Researcher: The target is the molybdopterin synthase catalytic subunit from Planctomycetota: MNGSAPDSEPSRPQDRIDVAIEPGGLVPSDPATFQREEEAIGGECVFRGRTRPELHPEHGALLALDYESHPTLALQSLRTIATDVVTTFGLTALSIRHASGPVAIGETSVEIVAIAGHRDAAFGGCREAIDRLKRETPIWKRERWTETTTWSDAATPIESPGHEHGENP

The starting nanobody, numbered sequentially, is: EVQLQASGGGLVQPGGSLRLSCAASGITVSDYFMSWYRQAPGKQREVVATITIGGTPLYQDSVEGRFTISRDMAKNTVYLQMNSLKPEDTAVYFCNAIKQDDGLLDYWGQGTQVTVSS

Structure prediction before any mutation:
Amino acid sequence: MNGSAPDSEPSRPQDRIDVAIEPGGLVPSDPATFQREEEAIGGECVFRGRTRPELHPEHGALLALDYESHPTLALQSLRTIATDVVTTFGLTALSIRHASGPVAIGETSVEIVAIAGHRDAAFGGCREAIDRLKRETPIWKRERWTETTTWSDAATPIESPGHEHGENP
Amino acid sequence: EVQLQASGGGLVQPGGSLRLSCAASGITVSDYFMSWYRQAPGKQREVVATITIGGTPLYQDSVEGRFTISRDMAKNTVYLQMNSLKPEDTAVYFCNAIKQDDGLLDYWGQGTQVTVSS
């Protein structure tokens, strides 16, 4: 059954990949940003990672997560991931946004939106994107806590500490 | 007891090549993001190349196409092949290892000088 009009031509590249590193906690994407005229979209999967409140017996309350990155390299990594995931899962669109700098309790540090014709591709693409981001993107987080040792760490520059033993949990 | 031993620097003419090596002990290079940084006199230290835990190379724009980062897991060593060197590449080069998402666990090697001069 041929109910759809044929596409006019592939004159435009598939610029359905959007990757960004943004300062501070992320504002959720507007779902309308990913709408398309063809309406061939049947699945949309969104992942958001948020900073949870935590209480540590030794460090006190979690104050914030501070994300450091090499911005150019992080963007390069995100583009590579997005390109590979779109190809592997046949996604219609993929957006990957990650915070840099401080992200307060309850704010969003990462958002991934995967768009596909069917739900299995959307779920798979979204999951693969976040898994690869965690393994392949040079973005690190620092935890800041309320206790005195946190105050001491905040005042001391980070050195090559030479962990001799036993930092493995 | 973690050590990153960087070597392979030297004096080379423009257009020449050098290969830097970073031999690691006390860690396994595939468990870390391994990077080369450089610092020219009076400038801030900047990342040049990174190889991810999965083995994917990433490059700063100014060196892409000229430099290649790689690793040899049998020798637990990371390399930076630098081709088509320019005077602007003159700097002290440092090897760095940082672990994903586990607090502040990074390690630095000693610097190795690269000088590109006629």
């Amino acid at each position: 059954m041929n109910g759809s009009a044929p596409d006019s031509e592939p004159s435009r590249p598939q610029d359905r990949i959007d990757v960004a590193i943004e300062p501070g906690g992320l504002v959720p994407s507007d779902p309308a940003t990913f709408q398309r005229e063809e309406e061939a979209i049947g699945g949309e999967c969104v992942f958001r990672g948020r900073t949870r409140p935590e209480l540590h017996p030794e460090h006190g309350a979690l104050l914030a997560l501070d994300y450091e990155s090499h911005p150019t390299l992080a963007l390069q990594s995100l583009r590579t991931i997005a390109t590979d995931v779109v190809t592997t899962f046949g996604l219609t669109a993929l957006s990957i946004r990650h915070a840099s700098g401080p992200v307060a309790i309850g704010e969003t540090s990462v958002e991934i939106v995967a768009i596909a014709g069917h739900r299995d591709a959307a779920f798979g693409g979204c999951r693969e994107a976040i898994d690869r981001l965690k393994r392949e993107t040079p973005i690190w987080k620092r935890e800041r806590w309320t206790e005195t040792t946190t105050w001491s760490d905040a005042a001391t520059p980070i050195e090559s500490p030479g962990h001799e033993h036993g930092e493995n949990p | 007891e973690v050590q990153l031993q960087a070597s392979g620097g030297g004096l080379v003419q423009p257009g020449g090549s050098l290969r830097l090596s970073c031999a690691a002990s006390g860690i396994t290079v595939s468990d870390y993001f391994m990077s080369w940084y450089r610092q020219a006199p009076g400038k801030q230290r900047e990342v040049v190349a990174t190889i991810t835990i999965g083995g994917t190379p990433l490059y700063q724009d100014s060196v892409e196409g000229r430099f290649t980062i790689s690793r040899d897991m049998a020798k637990n060593t990371v390399y930076l092949q630098m081709n088509s060197l320019k005077p602007e590449d003159t700097a002290v080069y440092f090897c760095n290892a940082i672990k994903q998402d586990d607090g502040l666990l990074d390690y630095w090697g000693q610097g190795t000088q690269v000088t590109v001069s006629s």

Modeller: All structures and outcomes here are computed predictions, not measurements.

Researcher: The first step gives the binder tyrosine in place of Phe33 in CDR1 and leucine in place of Ile98 in CDR3. What happens?

Modeller: The pair is inferior by the score. Originally, Phe33 rests against target Glu136, Thr137 and Pro138, and Ile98 against target Trp140. The variant has no reliable pose, and neither mutation can be blamed alone.

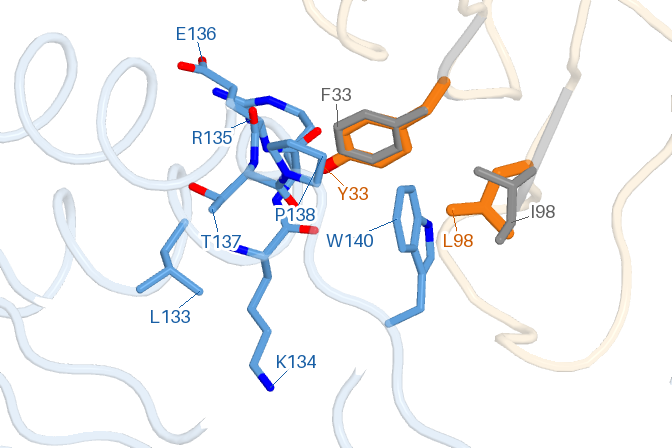
Tyrosine in place of Phe33 and leucine in place of Ile98 near target Pro138 and Trp140, with old side chains gray, new ones orange and target residues blue. Here and below, any dashes link polar atoms that lie close in one sampled model; the text follows the consensus of the predictions, so the two can differ.

Researcher: What about isoleucine in place of Thr52 in CDR2, with tryptophan in place of Leu104 in CDR3?

Modeller: Together they are predicted to destabilize the complex. Thr52 meets target Glu136, and Leu104 meets target Arg142. Larger side chains may crowd these spots, though their placement is uncertain.

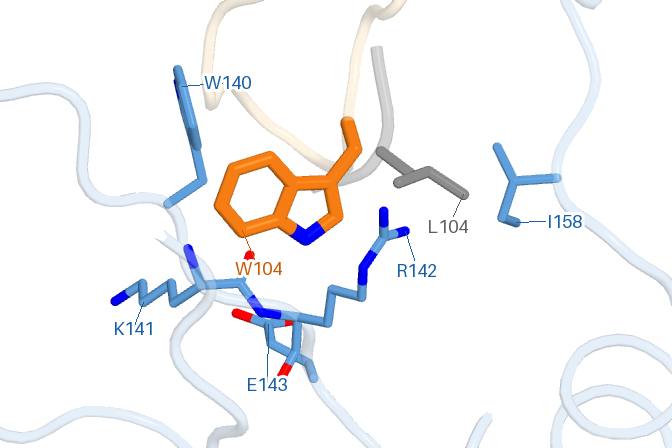
Tryptophan in place of Leu104, near target Trp140 and Arg142.

Researcher: And tyrosine in place of Leu58 in CDR2?

Modeller: It is inferior by the score. Leu58 nestles against target Pro138 and the helical residues Leu73, Gln76 and Ser77. A rigid ring may fit there less well, but no dependable pose confirms that.

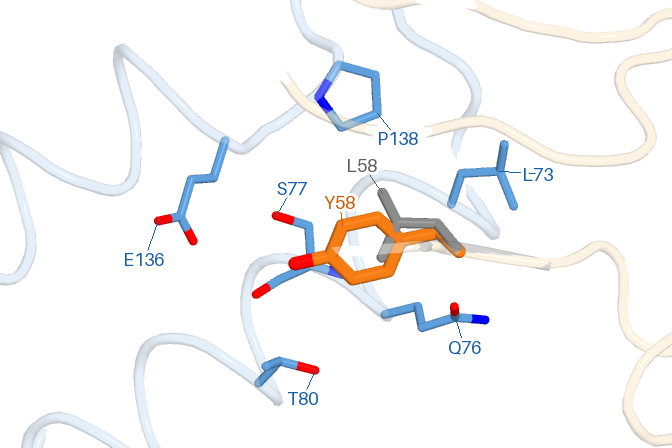
Tyrosine in place of Leu58, near target Leu73, Gln76, Ser77 and Pro138.

Researcher: Histidine in place of Pro57 in CDR2, plus leucine in place of Gln100 in CDR3?

Modeller: This step is predicted to destabilize the complex. Pro57 only grazes target Gln76, as Gln100 does the region around target Lys134 and Trp140. Such faint contacts don't explain the result.

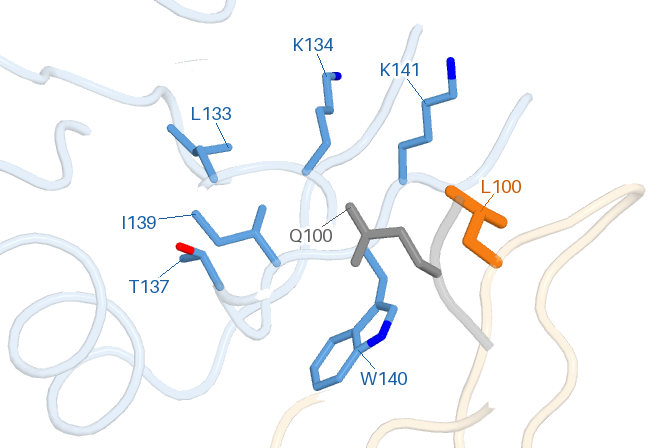
Leucine in place of Gln100, near target Lys134 and Trp140.

Researcher: Within CDR3, valine in place of Ile98 and glycine in place of Asp106?

Modeller: By the score, that is inferior. Ile98 lies against target Trp140, while Asp106 just brushes target Ser160. Valine might lose reach and glycine might loosen the loop, but the new contacts are unresolved.

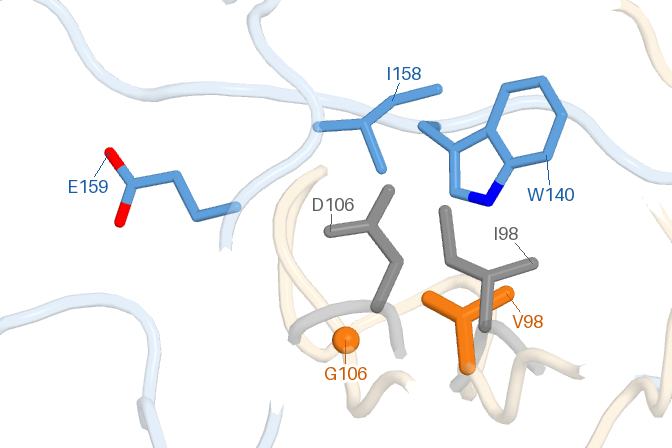
Valine in place of Ile98 and glycine in place of Asp106, with target Trp140, Ile158 and Glu159.

Researcher: How does tyrosine in place of Thr52 fare?

Modeller: It is predicted to destabilize the complex, and yields no trustworthy pose. The space threonine occupies beside target Glu136 may be too small for a ring.

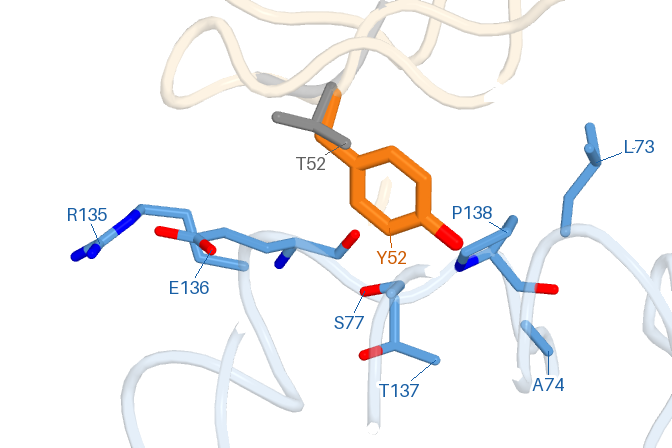
Tyrosine in place of Thr52, near target Glu136 and Pro138.

Researcher: Aspartate in place of Tyr59 in CDR2, with asparagine in place of Tyr107 in CDR3?

Modeller: The combination is inferior by the score, so the starting design remains the current lead. Tyr59 hydrogen-bonds through its backbone to target Gln76, and Tyr107 skims target Gly162. Aspartate could in principle keep a backbone bond, so the cause is unclear.

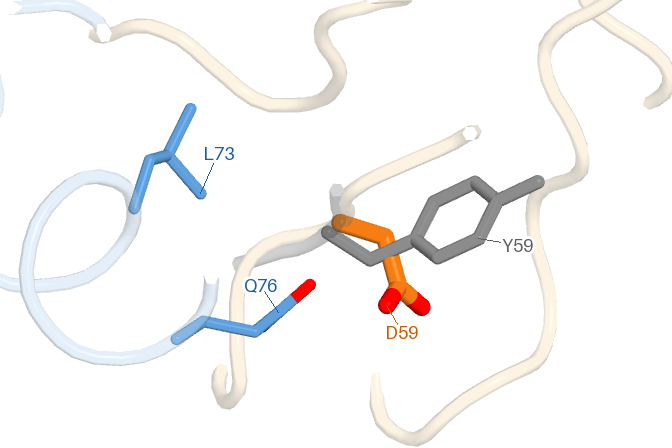
Aspartate in place of Tyr59, near target Leu73 and Gln76.

Researcher: What about isoleucine in place of Leu105 in CDR3?

Modeller: It is far superior by the score and becomes the current lead. Neither side chain keeps a steady hold on the target, but the pose shifts. Binder Gln60, in the framework, gains a hydrogen bond to target Thr72, and binder Gln100 gains one to the backbone of target Lys141. Isoleucine branches closer to the backbone, which may reshape the loop and reseat the binder.

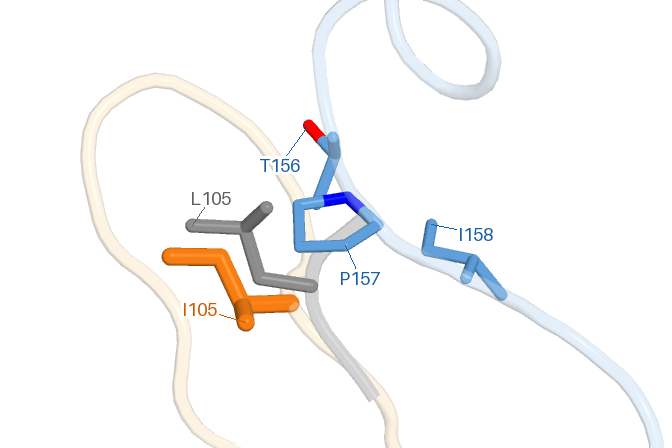
Isoleucine in place of Leu105, with target Thr156, Pro157 and Ile158.

Researcher: Leucine in place of Ile53 in CDR2, and phenylalanine in place of Tyr107?

Modeller: They are predicted to stabilize the complex, and both join the current lead. Residue 53 only brushes target Arg135 before and after, and residue 107 has no lasting contact either way. The pose moves again, but the contacts don't reveal why this helps or which mutation matters.

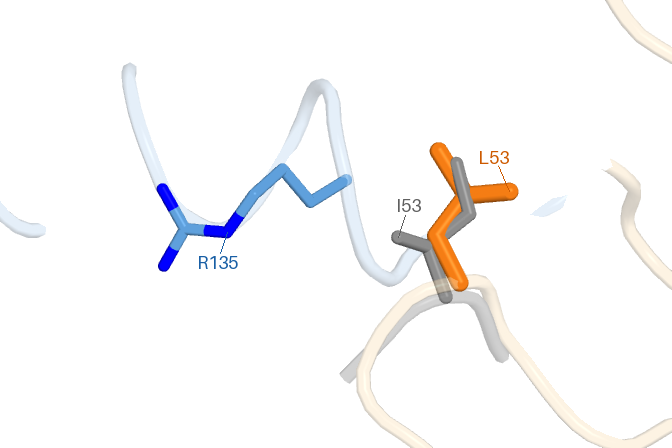
Leucine in place of Ile53, beside target Arg135.

Researcher: Asparagine in place of Asp102 in CDR3?

Modeller: That is far inferior by the score, with no reliable pose. Asp102 has no steady target partner, so direct contacts offer no explanation. Its negative charge might support the loop's shape or act at a distance.

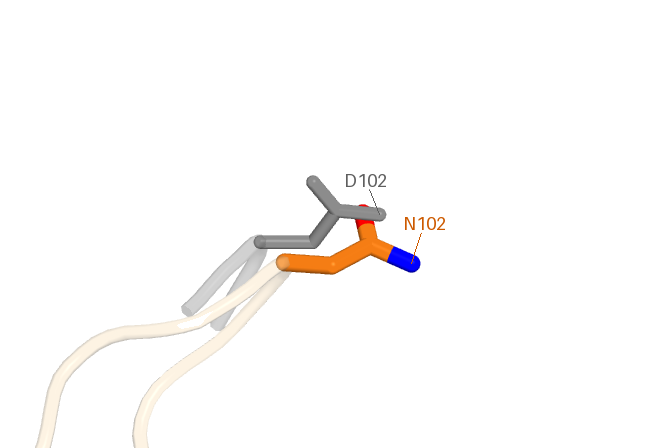
Asparagine in place of Asp102, with no target residue near enough to draw.

Researcher: And leucine in place of Thr52?

Modeller: It is predicted to destabilize the complex greatly. Threonine still sits against target Glu136, whereas the variant cannot be placed with confidence. As with tyrosine, this suggests a preference for a small side chain.

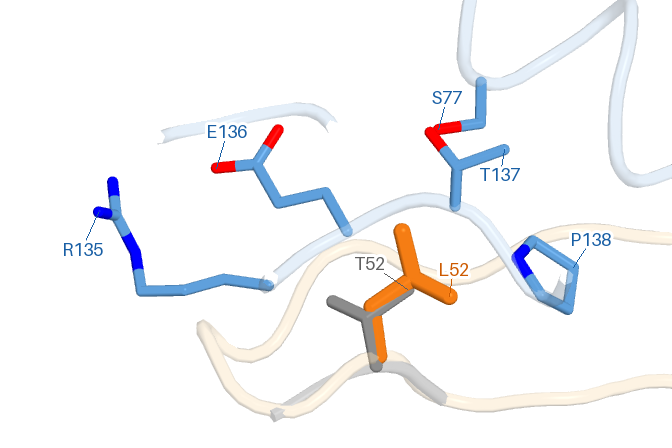
Leucine in place of Thr52, near target Glu136.

Researcher: What of isoleucine in place of Leu53 and leucine in place of Ile105, restoring the starting residues?

Modeller: The result is far inferior by the score. In a shifted pose, Ile53 presses on target Arg135 and their backbones hydrogen-bond, while binder Gln100 and Leu104 pick up target Lys134 and Glu143, respectively. However, binder Phe33 loses target Trp140, and binder Gln60 loses its hydrogen bond and packing with target Thr72. The lost contacts seem to outweigh the new ones.

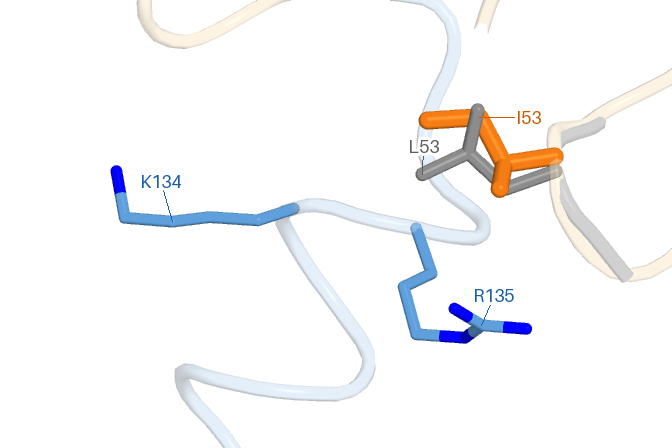
Isoleucine in place of Leu53, near target Lys134 and Arg135.

Researcher: Tyrosine in place of Phe33, now with serine in place of Leu58?

Modeller: This step is predicted to destabilize the complex severely, leaving the pose uncertain. In the current lead, Phe33 covers target Arg135 through Pro138, plus Trp140, and Leu58 bridges the target's Leu73 helix and Pro138. Burying a hydroxyl or giving up leucine's nonpolar bulk could each be costly.

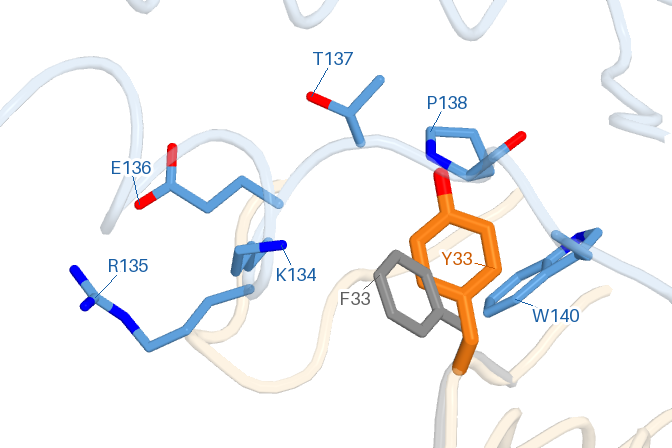
Tyrosine in place of Phe33, near target Glu136, Pro138 and Trp140.

Researcher: Tyrosine in place of Thr52, together with phenylalanine in place of Ile98?

Modeller: By the score, it is far inferior. Rings may overfill the spaces beside target Glu136 and Trp140, though no firm pose shows this. The tyrosine was already unfavorable alone, so phenylalanine's share is unknown.

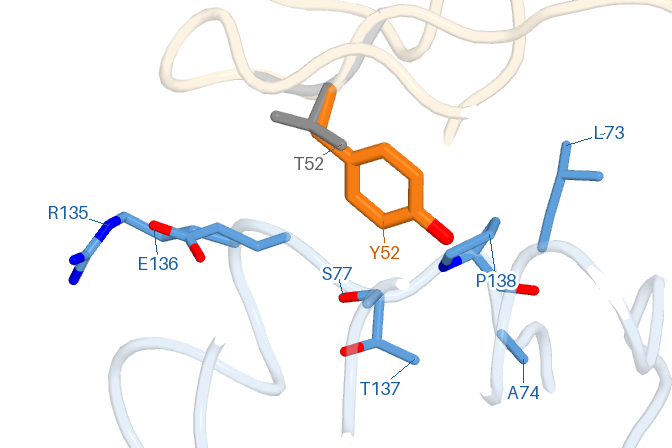
Tyrosine in place of Thr52, near target Arg135 and Glu136.

Researcher: Asparagine in place of Leu53, and methionine in place of Ile98?

Modeller: They are predicted to destabilize the complex strongly. Residue 53 still grazes target Arg135, and methionine keeps the contact with target Trp140. Yet the binder shifts and its Gln100 stops packing against target Lys141, which may contribute.

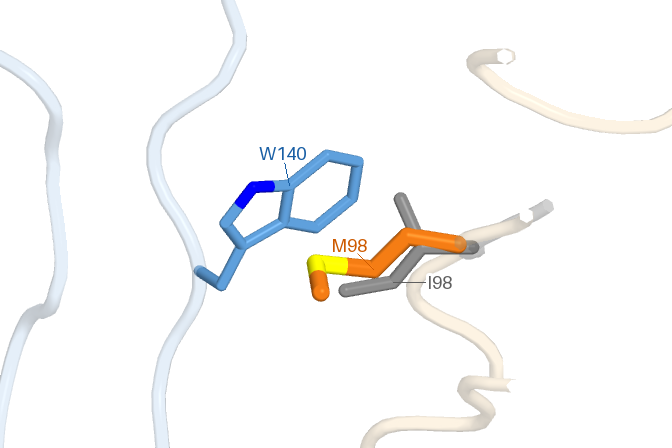
Methionine in place of Ile98, beside target Trp140.

Researcher: Aspartate in place of Gln100?

Modeller: It is far inferior by the score. Glutamine lies along target Trp140 and Lys141 and hydrogen-bonds to the lysine's backbone. The shorter aspartate instead forms a salt bridge with that lysine, which apparently cannot make up for glutamine's reach and amide group.

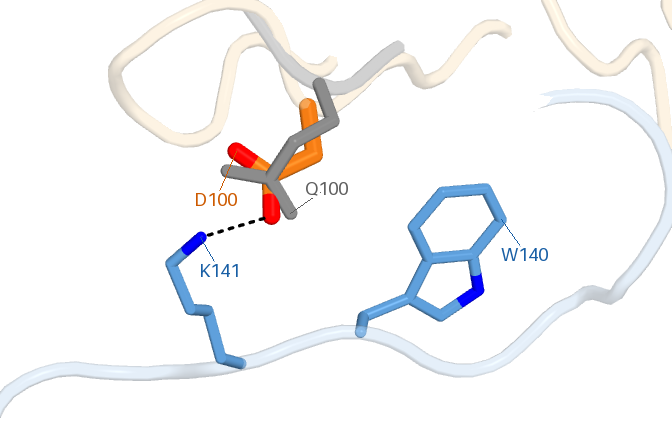
Aspartate in place of Gln100, beside target Trp140 and Lys141.

Researcher: Which design is best overall?

Modeller: The one with leucine in place of Ile53, isoleucine in place of Leu105 and phenylalanine in place of Tyr107. It is far superior to the start by the score, with a confidently predicted interface: EVQLQASGGGLVQPGGSLRLSCAASGITVSDYFMSWYRQAPGKQREVVATITLGGTPLYQDSVEGRFTISRDMAKNTVYLQMNSLKPEDTAVYFCNAIKQDDGLIDFWGQGTQVTVSS

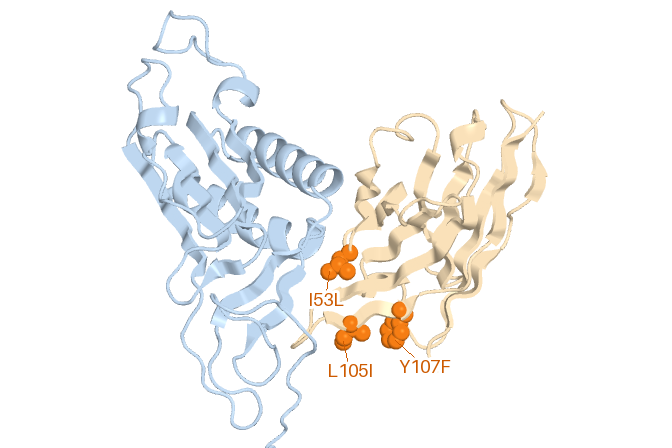
The final complex, with the target pale blue, the binder pale orange and the mutated side chains as orange spheres.

Researcher: So what does this target want from a binder?

Modeller: The predictions favor nonpolar packing: binder Phe33 across target Arg135 to Pro138 and Trp140, binder Ile98 and Leu104 on Trp140, and binder Val47 and Leu58 around target Leu73. They also favor hydrogen bonds from binder Tyr37, Gln60 and the Tyr59 backbone to target His70, Thr72 and Gln76, respectively, and from binder Gln100 to the target's Lys141 backbone.

On the binder, they favor keeping the small Thr52, along with Ile105 and Asp102, which matter without steady target contact. They disfavor bulk at 52, tyrosine at 58 and aspartate at 100, despite its salt bridge. Replacing Phe33 or Ile98 also looks risky, although those mutations appear only in pairs.